The starting design is a nanobody modelled against Gar1, a component of the archaeal H/ACA RNA-protein complex. It lies across the target's strands and neighbouring loops, touching them with its CDR loops and part of its framework. The structures and binding outcomes here are all predictions, with no experimental measurements behind them.

Target sequence: MNSHKRIRLLGAIQEIAFDGKYVVRATFAPNIGMSVLDNRKRVIGRVKRVFGPVNTPFVSIEPVDNYRLPDVVGKQVYVEGVDEHAKTKRRNG

Starting nanobody: EVQLVESGGGLVQPGGSLRLSCAASGRTSSILFMGWFRQAPGQEREFVALIFWRRGSTDYSDSAKGRFTISRDNAKNTVYLQMNSLKPEDTGVYFCAAFDISKGSKDYWGQGTQVTVSS

Predicted complex (target, then binder):
């Protein structure tokens, strides 16, 4: 059974915004609402918004209520169930 | 609304240095980070460097690491890109950008400043 492709590296958390969301410079544009995992496959949040240039998307992540790590900046995060068909509806203003 | 004005571009020989500036004005209180992007003729705009406004943490493209340094002056709402060891492939228009993650906000871009690295 070959199902390992359901988890894909999104990028490293760059910053915690004023509203508590995590910001990631991503290698691809995920769908809004996808689960975001840490390196231990714990769900740490969900994709809230995708913004920035098409070839350098930035992703804001709404953390789950009970996930509050003080050293989260720099940690790699992953999305679960990525479908490569969901691409590129983003535009820069 | 945020306005961005770049300056500091020019012609420089390979191995030389330039310092770009980007002054932000307007409603800057909700800016999360600012960055530099560049575009050579016939190519897509590519990421160069970014800096988060509050913490000052930075990130760089692979081509910029070790040669370019992004910094800021919060009192002036200005971001700088120090470019050292310039190469002909660094030639292009350098755009300053500001990103706001507030609901309903948009990305802001300057008009660009030309950097030409040529003997």

Residues are numbered sequentially along each chain, not by an antibody scheme, and every mutation is in the binder. Binder L32, F33, L50, F52, F99 and I101 cover a nonpolar surface formed by target A17, V23, F51 and F58, while framework F37 and W109 rest on target P53. Binder R55 forms a salt bridge with target E15, and binder D59 with target R25. Each mutant is made from the template, meaning the best design so far.

The first mutant, R55->N with D107->N, produces looser predicted binding than the template. Binder R55 pairs with target E15 and leans on V73, while binder D107 hydrogen-bonds to the backbone of target G52. The mutant cannot be placed reliably on the target. Losing the salt bridge is a plausible cause, but the mutations cannot be judged separately.

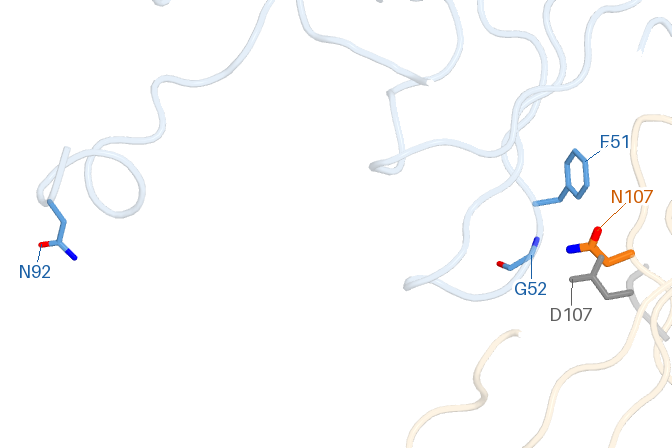
D107->N near target F51 and G52, with the old side chain gray, the new one orange and target residues blue. Dashes in these pictures mark polar contacts in a single prediction; a bond that most other predictions lack is treated as absent in the text.

With I101->V, the binder is predicted to perform like the template. Isoleucine lies against target A17 and F51, whereas valine, a carbon smaller, meets target F18. One nonpolar contact seems to substitute for another, and the template stays.

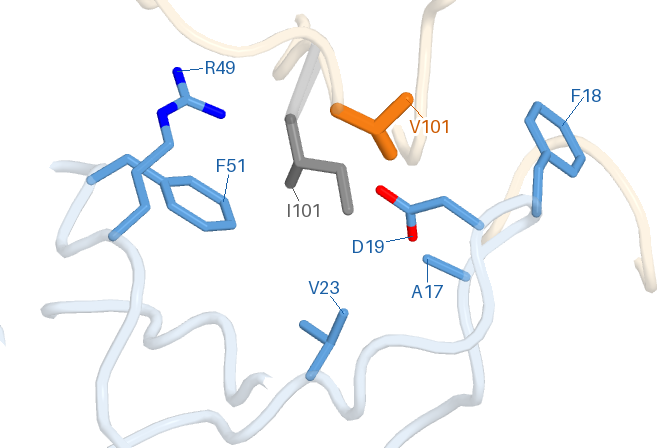
I101->V beside target A17, F18 and F51.

S29->L with S102->W makes no appreciable difference to computed binding. Binder S29 has no lasting contact, and S102 only grazes target R49. Both replacements merely brush target F18, so the added bulk probably buries too little surface to matter. Neither is kept.

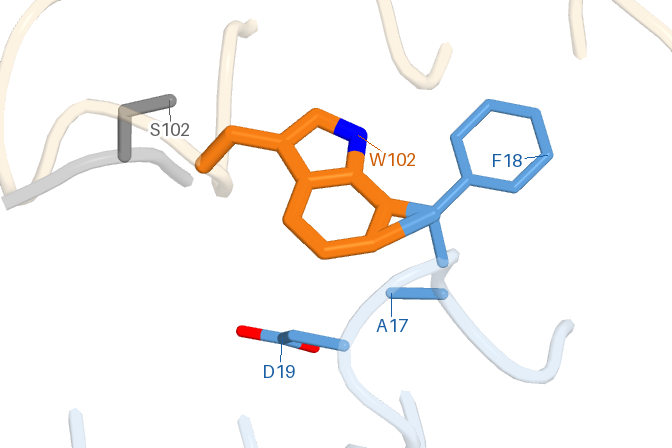
S102->W near target A17, F18 and D19.

Compared with the template, F52->A, S57->D and S105->N together give looser modelled binding. Binder F52 sits against target Q14, E15 and V23, binder S57 hydrogen-bonds to E15, and binder S105 has a backbone hydrogen bond with target R49. No dependable arrangement emerges for the mutant. Alanine removes a well-packed ring and aspartate may repel E15, so either could contribute.

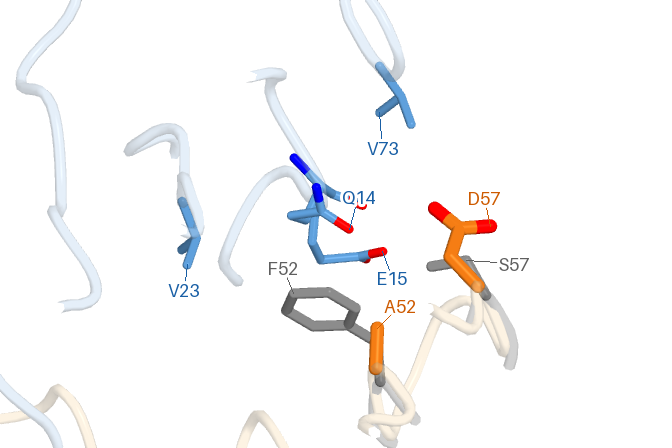
F52->A and S57->D, laid onto the template's pose, with target Q14, E15 and V23.

The mutant carrying L32->I, F33->Y and F52->Y is expected to underperform the template. Binder L32 touches target A17 and V23, and binder F33 lies against target F51 and F58. The mutant's contacts are uncertain. These mutations look conservative, but isoleucine branches closer to the backbone, and each tyrosine adds a hydroxyl that may be costly to bury without a partner.

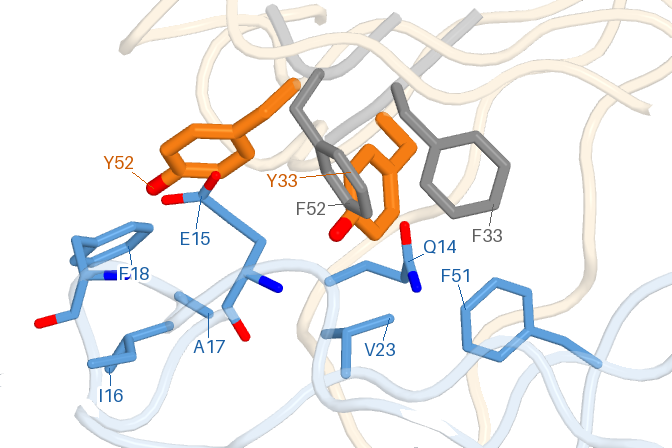
F52->Y and F33->Y among target Q14, E15, V23 and F51.

Combining F52->W, S57->E and D100->V makes predicted binding weaker. The mutant's position on the target is unresolved, as is the fate of binder D100's backbone hydrogen bond with target R49. Tryptophan may crowd the space that phenylalanine fills, and glutamate again brings negative charge toward target E15.

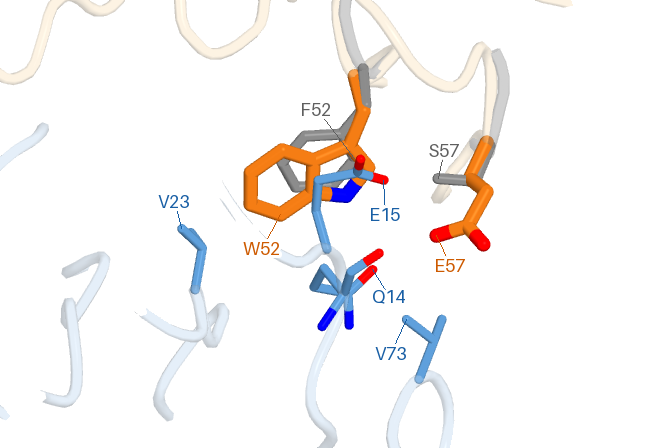
F52->W and S57->E, laid onto the template's pose, with target E15, V23 and V73.

S29->D produces computed binding equivalent to the template's. Neither serine nor aspartate at this CDR1 position stays in contact with the target. Elsewhere, binder R54 gains a hydrogen bond to the backbone of target I16, with no evident benefit, and the mutation is set aside.

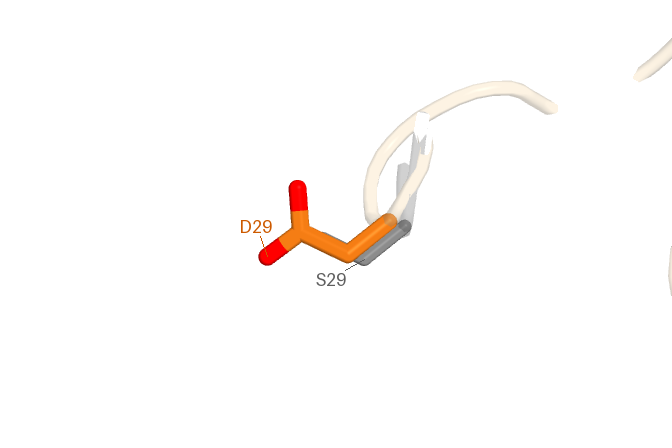
S29->D, with no target residue close enough to be drawn.

With F33->Y, L50->F and D100->Q, the binder falls short of the template in the predictions. Binder F33 and L50 both press on target F58, so enlarging them together could overfill that part of the interface. Without a trustworthy model of the mutant complex, this remains a guess, and the glutamine may also play a part.

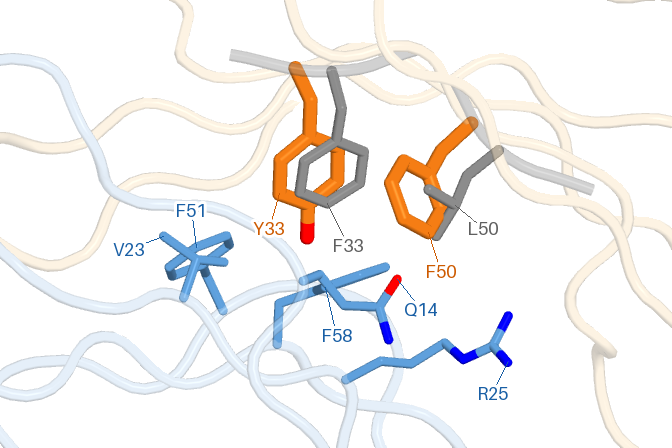
F33->Y and L50->F beside target V23, F51 and F58.

I101->L leaves modelled binding about the same. Leucine keeps the contact with target F51 but gives up A17. Binder position 101 appears tolerant of similar aliphatic side chains, and the template is unchanged.

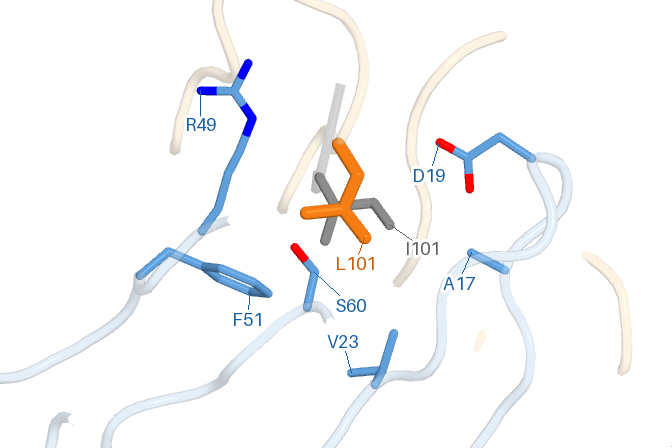
I101->L near target A17, V23 and F51.

L50->E, D59->H and D107->V yield looser predicted binding than the template. The mutant has no reliable placement, but each mutation threatens an existing contact. Glutamate puts a charge where leucine covers target F58, histidine lacks the negative charge that pairs with target R25, and a valine side chain cannot hydrogen-bond to target G52.

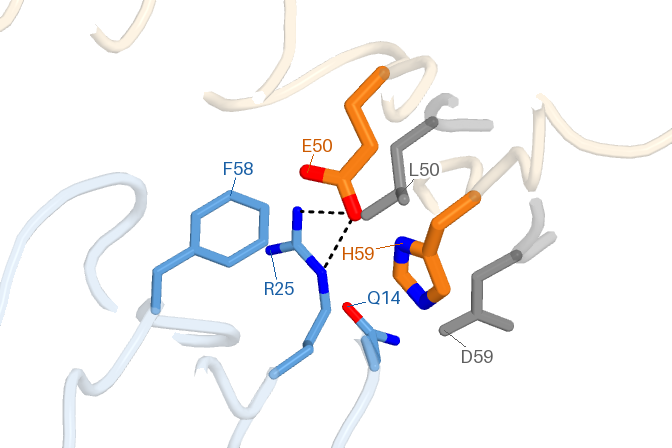
D59->H and L50->E with target Q14, R25 and F58.

Given S57->R and D107->E, the binder is predicted to outperform the template. In CDR2, arginine replaces serine's hydrogen bond to target E15 with a salt bridge and reaches target V73. In CDR3, the longer glutamate keeps the hydrogen bond to the backbone of target G52 and now also rests against that residue. Binder I101 picks up a contact with target D19. Better charge pairing and longer reach may both help, and both mutations enter the template.

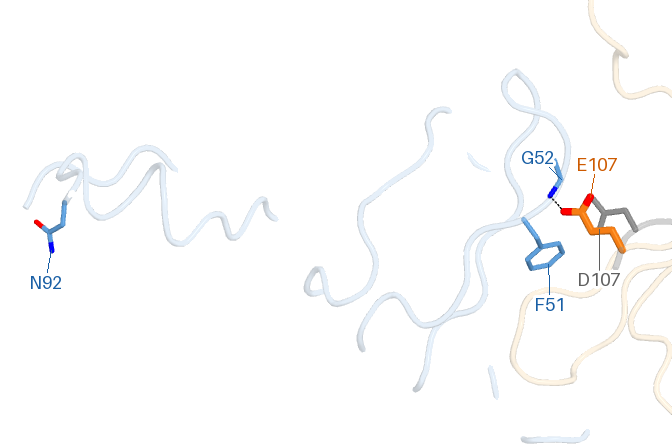
D107->E beside target F51 and G52.

D59->E with D100->W makes computed binding much weaker. In the template, binder D59 touches and hydrogen-bonds to target Q14 while pairing with target R25, and binder D100 no longer has a persistent contact. The mutant's interface cannot be modelled with confidence. Glutamate keeps the charge but may be too long for this polar network, or the bulky tryptophan may disturb CDR3.

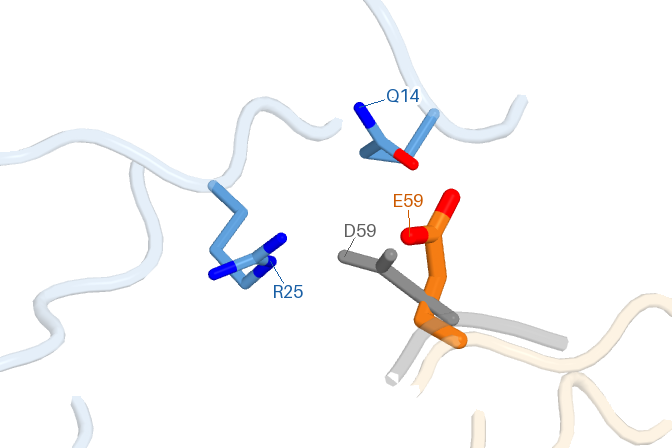
D59->E near target Q14 and R25.

Relative to the template, F52->L with R57->G produces far looser predicted binding. The mutations remove both the ring that covers target Q14, E15 and V23 and the arginine that pairs with E15. No convincing arrangement is found for the mutant, perhaps because CDR2 loses neighbouring holds on the same patch.

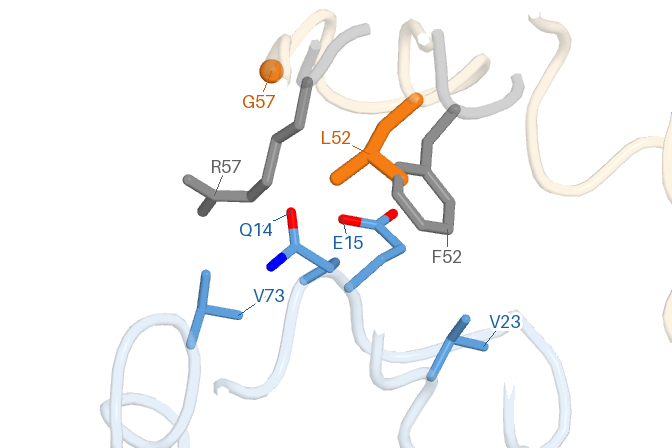
F52->L and R57->G among target Q14, E15, V23 and V73.

With R57->G alone, the binder is expected to underperform the template. Glycine makes no lasting contact, so the salt bridge with target E15 and the packing against V73 disappear, and binder I101 also loses target D19. This isolates a contribution from the arginine. The drop is smaller than when F52->L is included, which suggests that the phenylalanine matters too.

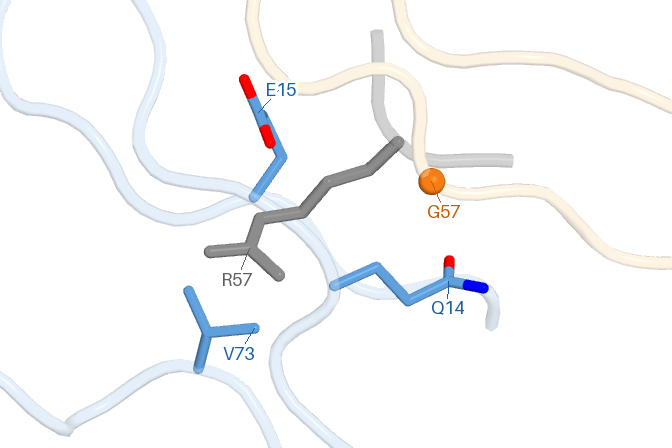
R57->G near target Q14, E15 and V73.

L32->D makes predicted binding much stronger. Leucine in CDR1 touches target A17 and V23; aspartate keeps A17 and adds a hydrogen bond to the backbone of target F18. Nearby, binder F33 takes over V23, binder R54 hydrogen-bonds to the backbone of A17, and binder I101 trades F18 for A17. Binder R45 loses its backbone hydrogen bond with target N55, and binder F99 its contact with target G52. A position that looks nonpolar thus seems better served by a short side chain that can bond to the target's backbone while a neighbour covers the greasy surface. This mutant becomes the template.

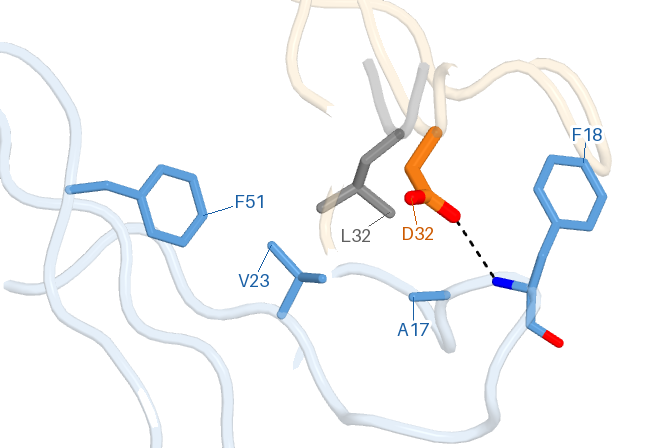
L32->D beside target A17, F18 and V23.

W53->L, I101->V and G104->D together produce tighter modelled binding than the template. Binder W53 lies against target F18, whereas leucine has no stable contact. Binder V101 retains target A17, K21 and V23 but releases F51, and binder D104, like the glycine before it, only skims target R49. Binder R54 also loses its hydrogen bonds to the backbone of target I16 and A17. These contacts do not explain the gain, although a longer-range attraction between D104 and R49 is conceivable. All three mutations are kept.

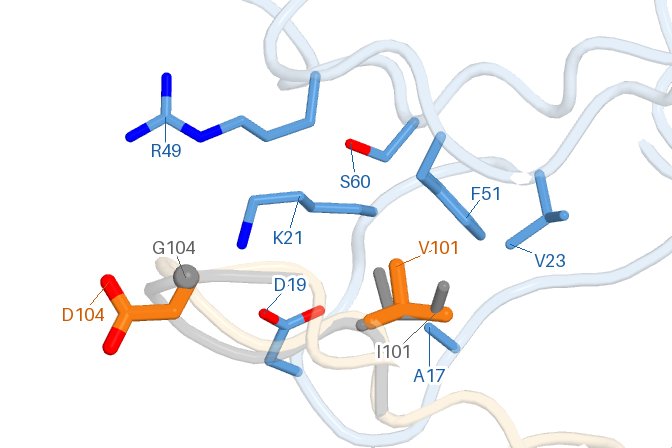
I101->V and G104->D with target A17, K21, V23, R49 and F51.

That mutant is the best design overall. It carries L32->D, W53->L, S57->R, I101->V, G104->D and D107->E, has a confidently modelled interface, and is predicted to bind far better than the starting nanobody.

Final nanobody: EVQLVESGGGLVQPGGSLRLSCAASGRTSSIDFMGWFRQAPGQEREFVALIFLRRGRTDYSDSAKGRFTISRDNAKNTVYLQMNSLKPEDTGVYFCAAFDVSKDSKEYWGQGTQVTVSS

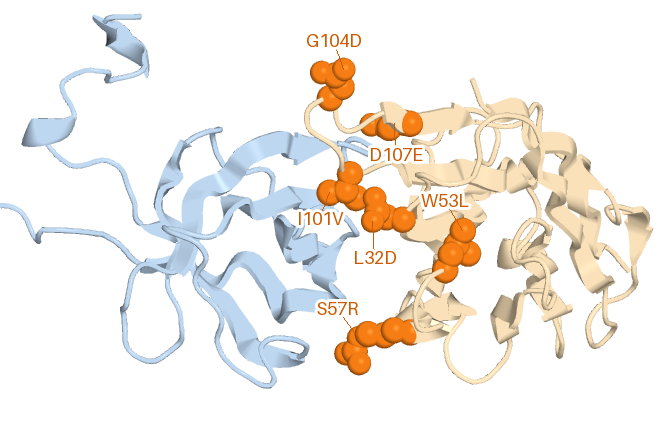
The whole final complex, with the target pale blue, the binder pale orange and the side chains that differ from the start as orange spheres.

For this face of Gar1, the predictions favor a closely fitted nonpolar core bordered by specific polar contacts. Binder F33, L50, F52 and F99 cover target V23, F51 and F58, while framework F37 and W109 cover target P53. Binder position 101 accepts isoleucine, leucine or valine. At the border, the clearest preferences are for aspartate at binder position 32, bonding to the backbone of target F18, and arginine at position 57, which in the final design bonds to the backbone of target Q14 and lies against V73. Binder R55 supplies a positive charge for target E15, binder D59 a negative one for target R25, and binder E107 a hydrogen-bond acceptor for the backbone of target G52.

The predictions argue against stripping the side chain from binder position 57. They also disfavor acids there, replacements for binder F33, L50, F52, R55 or D59, and loss of the acid at position 107, though these warnings rest on combined mutations. Extra bulk at binder positions 29 and 102, which hardly reach the target, brings no predicted gain.